# Designing a minibinder for a bacterial PH domain-containing protein

The binder covers a surface where an exposed β-strand edge lies beside a helix bearing both hydrophobic and charged side chains. The target is a PH domain-containing protein from Clostridiales Family XVII. Incertae Sedis, possibly just one domain of it. Structures and binding outcomes here are all predicted, and nothing is measured.

Target sequence: MADAPTPIMFAIVTTDKDAVHGGMAPVFVAPNEIERDRVAMWLSRITNAIVHDLHNGTVILTVNQSEPG

Starting minibinder, 83 residues: SSIDEMTFELTKNKDGKTANAKVTLSDANGKVLYELVVYHVADLRIIVKMLTAIEKDKRDKLSPKVVAKIEEVKAILEKEAAQ

Structure prediction before any mutation:
């Protein structure tokens, strides 16, 4: 089977800041799931990242990094 | 809910380079509504663009004090990112 591109975690958007600590990825906190999804949508448009819902109050944004060469 | 307060922290390493930048937007009671944190100078412009998006989407929820602070912080971040 052909390998799929590898997604790289770019950013985290959450309603629970205590669920996320100490990473190098940008972290964004929103007051509820509606606003979290709005923030994630804005980030997705700004960065062309893909939003993935983790179903625990946190969504992540990934970019597909094909091998550059 | 209304966005009535904003804080901004820019933390630098002993070498003078950006270690992190943090923005909070809060209501009048100090409850944090949004928090934006990045850990690298390369991501400072992400905060700028996010503040612009919030400013546009939540315009009717922003006090004039917060709008002025957003523009001040955006200018600081653009200057820092232009290193």
């Amino acid at each position: 089977m052909a390998d799929a591109p590898t997604p790289i975690m770019f950013a985290i958007v959450t309603t629970d800041k205590d669920a996320v600590h100490g990473g190098m990825a940008p972290v964004f906190v929103a007051p509820n799931e509606i606003e979290r999804d709005r923030v994630a949508m804005w980030l997705s448009r700004i960065t062309n990242a893909i939003v993935h819902d983790l179903h625990n109050g946190t969504v992540i944004l990934t970019v597909n990094q094909s091998e550059p060469g | 809910s209304s966005i009535d307060e904003m804080t901004f922290e820019l933390t630098k390493n002993k070498d003078g380079k950006t270690a992190n930048a943090k923005v909070t937007l809060s209501d009048a009671n100090g409850k944090v509504l949004y928090e934006l944190v990045v850990y690298h100078v390369a991501d400072l412009r992400i905060i700028v663009k996010m503040l612009t998006a919030i400013e546009k989407d939540k315009r009717d929820k922003l006090s004039p004090k917060v709008v002025a602070k957003i523009e001040e912080v955006k200018a600081i971040l653009e200057k820092e990112a232009a290193q």

At the start, the binder's third strand pairs with target Val27 and Val29, while its helix rests against target Trp42 and neighbouring residues. Each round makes substitutions in the running best, initially the starting design, and is compared with it.

## The binder's helix and strand

What happens when the binder's helix receives p.Lys49Tyr and p.Ile54Leu? The variant scores far below the running best. Lys49 originally packs against target Ile46, and Ile54 against target Trp42, but the variant cannot be placed reliably on the target. Neither substitution can be blamed individually, and both are dropped.

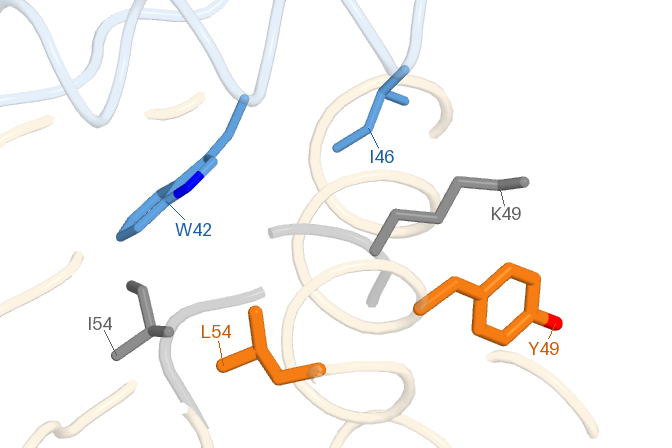
p.Lys49Tyr and p.Ile54Leu laid onto the earlier pose near target Trp42 and Ile46, with old side chains gray, new ones orange and target residues blue. Dashes in these pictures mark polar contacts in a single prediction; only those that persist from model to model count as bonds in the text.

How does p.Lys49Ala fare? It is predicted to be tolerated. Alanine still touches target Ile46, suggesting that lysine's length and charge add little here. The running best is unchanged.

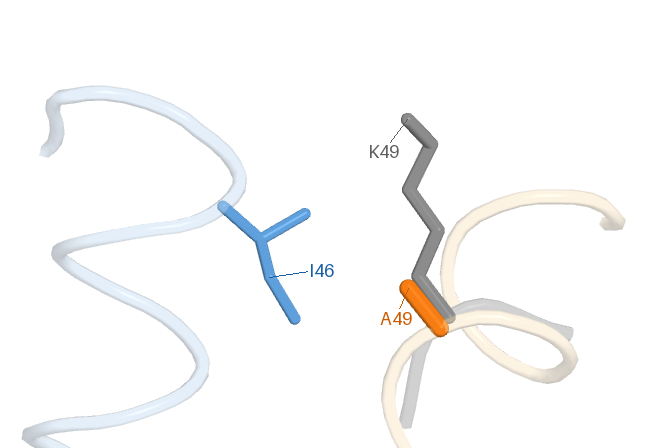
p.Lys49Ala beside target Ile46.

What does p.Leu36Ile do in the strand? It scores level with the running best and is not kept. Either isomer rests on target Phe28, and a new contact between binder Ile46 and that ring brings no evident benefit.

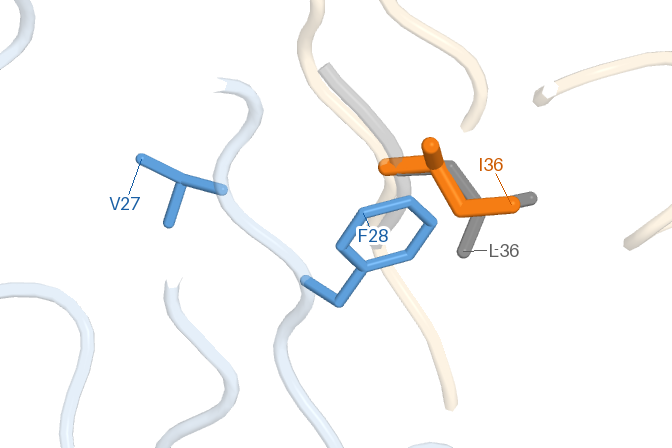
p.Leu36Ile with target Val27 and Phe28.

And p.Leu36Met? This variant is expected to be a stronger binder and becomes the running best. Methionine keeps the contact with target Phe28, while binder Ile46 gains target Thr47 and binder Met50 loses Phe28. A flexible side chain may let the surfaces settle differently, though these contacts offer no clear explanation.

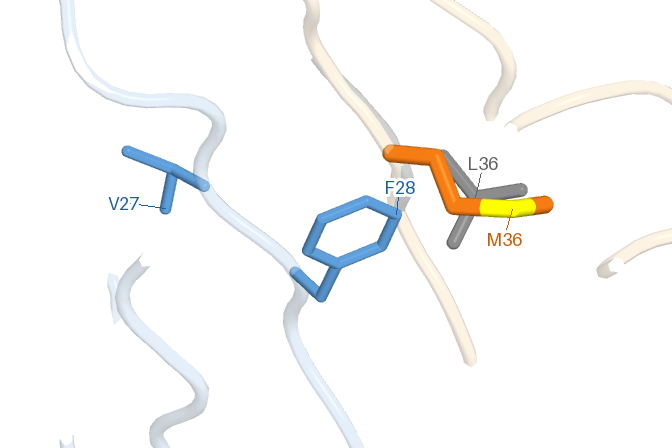
p.Leu36Met with target Val27 and Phe28.

What follows from p.Leu33Ile with p.Met36Val? The pair is predicted to diminish binding sharply and is discarded. Position 33 only grazes the target with either residue, and valine still meets target Phe28. Among other rearrangements, binder Ile46 loses target Thr47 and binder Met50 trades target Val39 for Phe28. The shorter valine may fill its space less well, but its effect is not isolated.

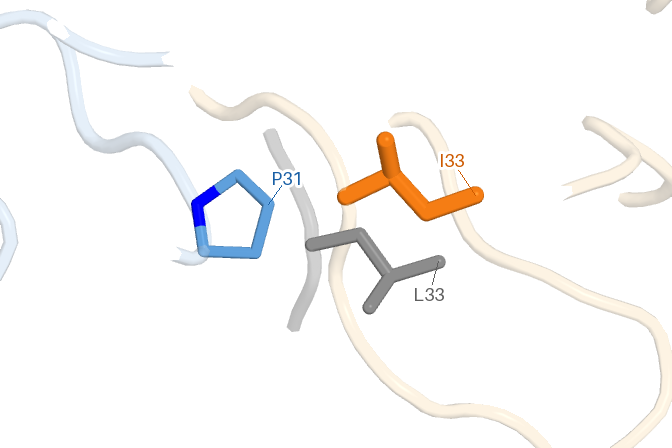
p.Leu33Ile near target Pro31.

How do p.Val38Ile and p.Ala53Ile perform together? They leave predicted binding about the same and are not retained. Position 38 stays on target Pro26. Ile53 adds target Ile46 to alanine's contact with target Trp42, but binder Ile54 loses Trp42, possibly offsetting the gain.

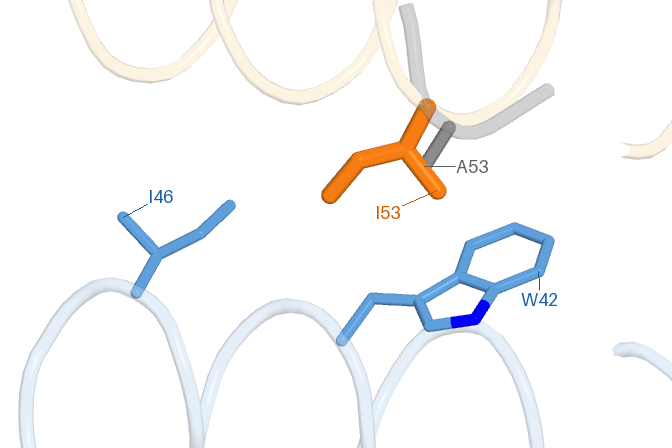
p.Ala53Ile with target Trp42 and Ile46.

## Along the target's helix and strand edge

What is the effect of p.Lys58Ala? It scores below the running best, so lysine stays. The salt bridge from binder Lys58 to target Glu35 disappears, as does the one from binder Asp57 to target Arg38. Those pairings appear to matter more than the like-charge encounters also removed, or the hydrogen bond Asp57 gains to target Trp42.

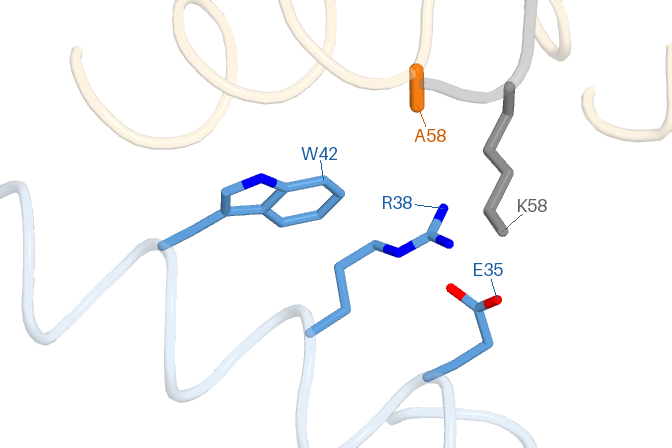
p.Lys58Ala with target Glu35, Arg38 and Trp42.

How does p.Lys49Leu compare? The variant is expected to be a weaker binder and is set aside. Leucine packs only against target Ile46, as lysine does. Despite some gains elsewhere, the binder loses contacts with target Pro31, Val39 and Thr47, so the added hydrophobicity seems to buy little in this pose.

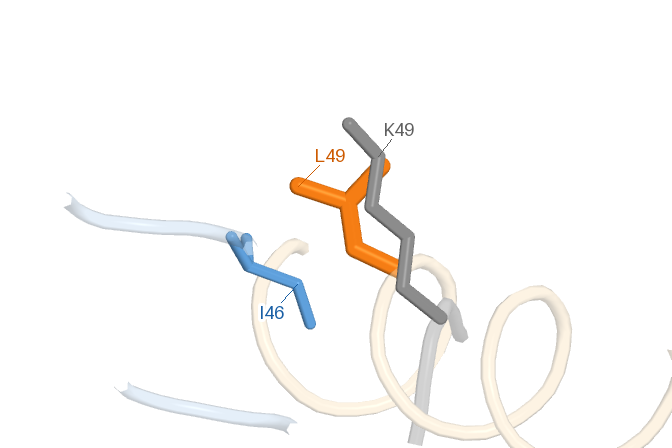
p.Lys49Leu beside target Ile46.

What about p.Val37Glu with p.Ala53Ile? This combination is predicted to be advantageous, and both are carried forward. Glu37 preserves the backbone hydrogen bond to target Val27, Ile53 spans target Trp42 and Ile46, and binder Tyr39 gains target Gly23. Broader hydrophobic packing may help, but Ile53 gives no net gain alongside Ile38, so neither substitution earns sole credit.

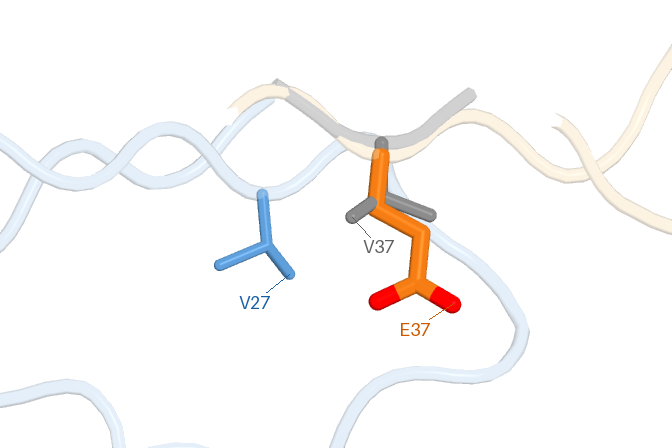
p.Val37Glu beside target Val27.

What comes of p.Met50Lys with p.Asp57Asn? They are predicted to be severely damaging and are rejected. Beforehand, Met50 nestles among target Val39, Trp42, Leu43 and Ile46, and Asp57 pairs with target Arg38. Afterwards, no dependable binding arrangement emerges. Burying a charge and removing a salt bridge are both plausible causes.

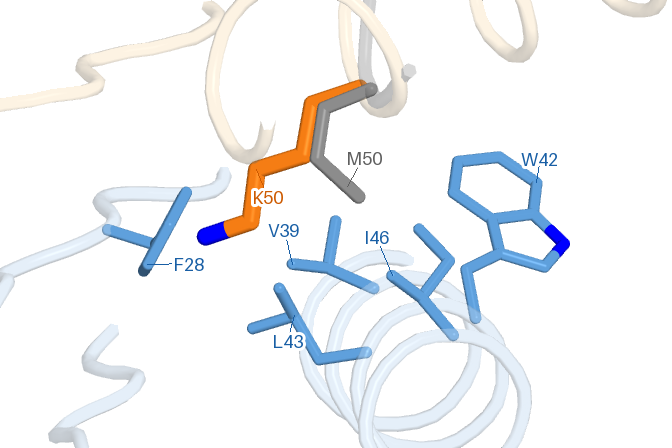
p.Met50Lys laid onto the earlier pose, with target Phe28, Val39, Trp42, Leu43 and Ile46.

How does p.Met50Phe score? It falls far below the running best, so methionine remains. Phenylalanine holds on to target Val39 and Trp42 but loses Leu43 and Ile46. Hydrophobicity alone appears insufficient: a rigid ring probably cannot follow this surface as methionine does.

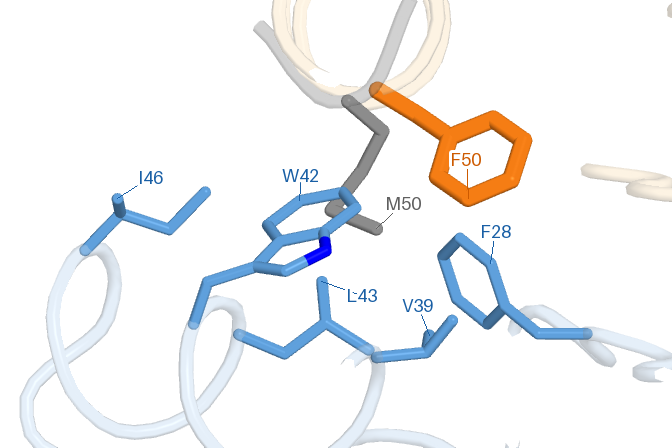
p.Met50Phe with target Phe28, Val39, Trp42, Leu43 and Ile46.

What does p.Lys49Leu do with Glu37 and Ile53 present? Now it is predicted to boost binding, and it joins the running best. The binder shifts, and where lysine touches only target Ile46, leucine also reaches Phe10, Leu43 and Thr47. Binder Ile53 gains target Leu43 and binder Asp57 hydrogen-bonds to target Trp42, although Met50 leaves target Val39. The reversal from the earlier round suggests that leucine's value depends on the surrounding residues and the pose they allow.

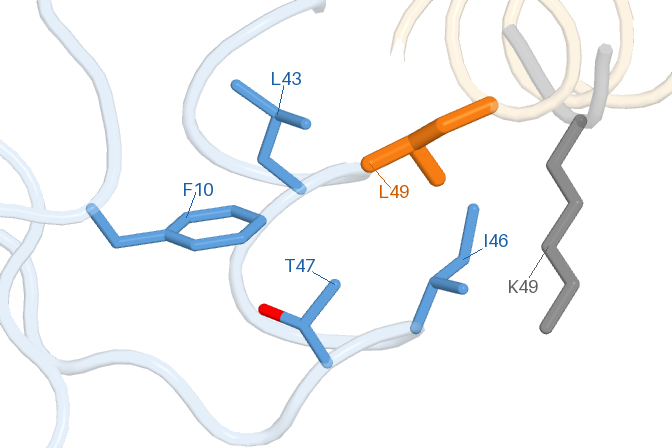
p.Lys49Leu with target Phe10, Leu43, Ile46 and Thr47.

## The paired strands and their surroundings

How do p.Met36Leu and p.Ala42Lys fare? The variant scores above the running best and replaces it. In the shifted pose, Met36 lies on target Val39, and leucine adds target Ala30. Position 42, in a binder loop, makes no consistent contact with either side chain. A snugger fit at 36 is plausible, although an indirect contribution from lysine cannot be excluded.

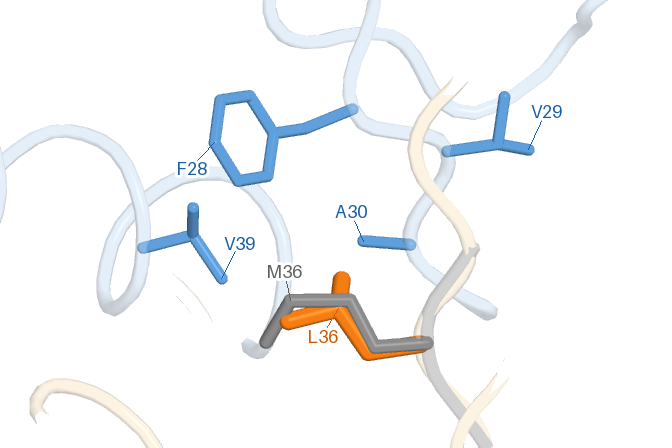
p.Met36Leu with target Phe28, Val29, Ala30 and Val39.

What results from p.Glu37Phe with p.Lys58Tyr? The design is expected to be a much weaker binder, and neither is kept. The backbone at 37, by now bonded to target Val29, holds that bond, and phenylalanine adds packing on the same residue. Tyr58 replaces the salt bridge to target Glu35 with a hydrogen bond. Losing that charge pair fits the alanine result, but Phe37 may share responsibility.

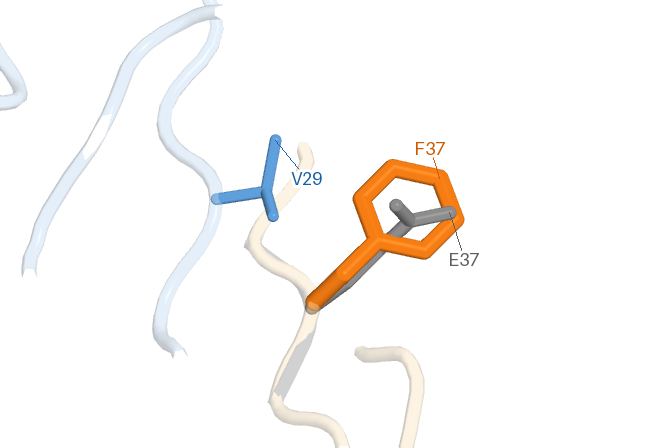
p.Glu37Phe beside target Val29.

And p.Glu37Asp with p.Leu49Ile? These are predicted to be tolerated, leaving the running best in place. Asp37 maintains the backbone bond to target Val29. Ile49 only brushes target Phe10, Leu43 and Ile46, which leucine packs against, but binder Thr52 picks up target Ile46, perhaps compensating.

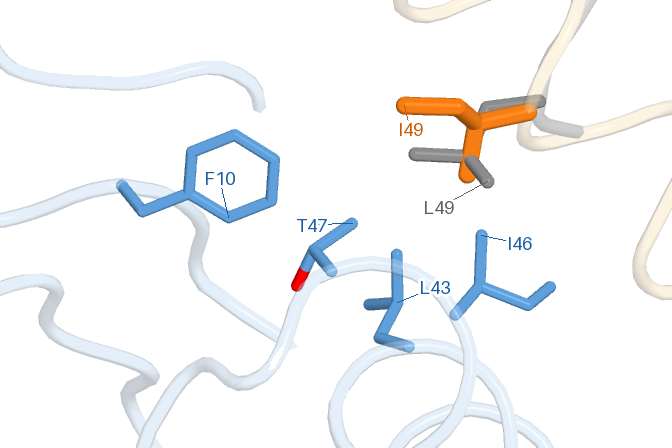
p.Leu49Ile with target Phe10, Leu43, Ile46 and Thr47.

What do p.His40Leu and p.Lys56Ile change? The pair scores about the same and is not adopted. Either residue at loop position 40 merely skims the target around Gly22 to Pro26. Ile56 keeps lysine's contact with target Trp42 but loses Ile46. Extra hydrophobicity at these positions shows no predicted benefit.

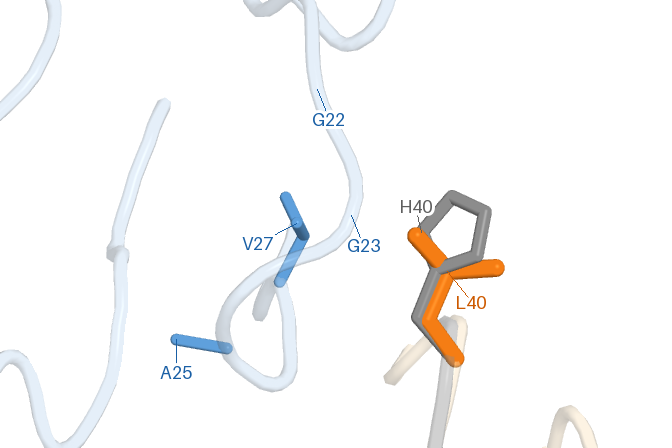
p.His40Leu near target Gly22, Gly23, Ala25 and Val27.

What is the outcome of p.Tyr39Phe? It is predicted to be neutral, and tyrosine stays. Both rings pack against target Lys17 and Val29, and the backbone bond to target Val27 persists, so the hydroxyl appears dispensable.

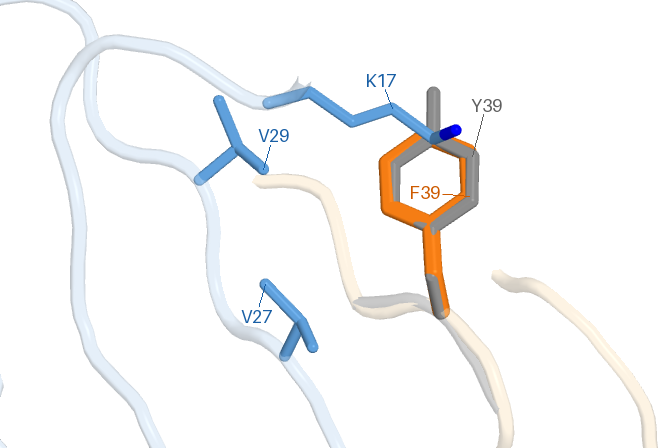
p.Tyr39Phe with target Lys17, Val27 and Val29.

How does the binder respond to p.Glu35Ser? Predicted binding is essentially unchanged, and the running best stands. Binder Glu35 forms a salt bridge with target Lys17 in the starting design, but here it only grazes target Pro31, as does serine. There seems little left to lose.

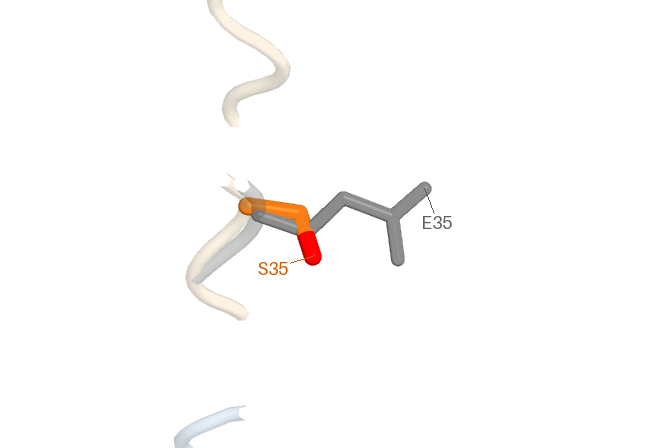
p.Glu35Ser, with no target residue close enough to be drawn.

## What the target wants from a binder

The overall best design comes from the round combining p.Met36Leu and p.Ala42Lys. It scores far above the start, with a confidently predicted interface. Since position 36 returns to leucine, its net substitutions are p.Val37Glu, p.Ala42Lys, p.Lys49Leu and p.Ala53Ile.

Final sequence: SSIDEMTFELTKNKDGKTANAKVTLSDANGKVLYELEVYHVKDLRIIVLMLTIIEKDKRDKLSPKVVAKIEEVKAILEKEAAQ

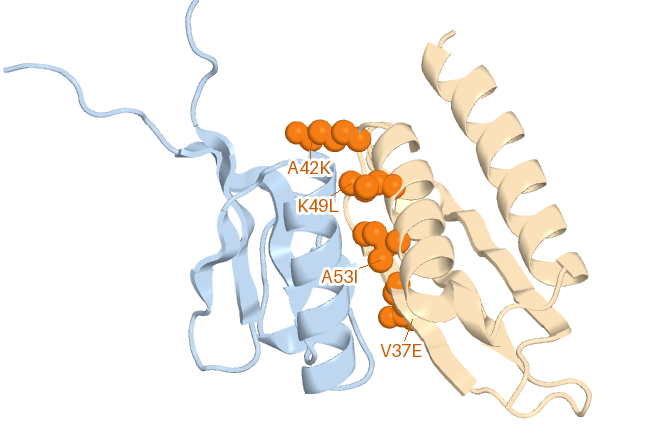
The final complex, with the target pale blue, the binder pale orange and side chains that differ from the start as orange spheres.

The predictions favor a binder strand that pairs with the target's exposed edge, with backbone bonds from binder positions 37 and 39 to target Val29 and Val27. Either acidic residue appears acceptable at 37, and tyrosine or phenylalanine at 39. Binder Leu36 covers target Ala30 and Val39, while binder Val38 rests on target Phe28.

On the binder's helix, they favor aliphatic side chains and methionine. Binder Ile46 covers target Phe10, Pro26 and Phe28, and Met50 also meets Phe28. Binder Leu49 lies against target Phe10, Leu43 and Ile46, and binder Ile53 against target Trp42 and Leu43. At the end of this patch, complementary charges are preferred: binder Asp57 for target Arg38, and binder Lys58 for target Glu35.

The predictions argue against phenylalanine at 50 and against removing the charge at 58. Lysine at 50, asparagine at 57, tyrosine at 49, leucine at 54, isoleucine at 33, valine at 36 and phenylalanine at 37 warrant caution, though each appears only in a paired substitution. Binder positions 35 and 40 seem permissive, while the preferred residues at 36 and 49 appear to depend on how the whole binder sits.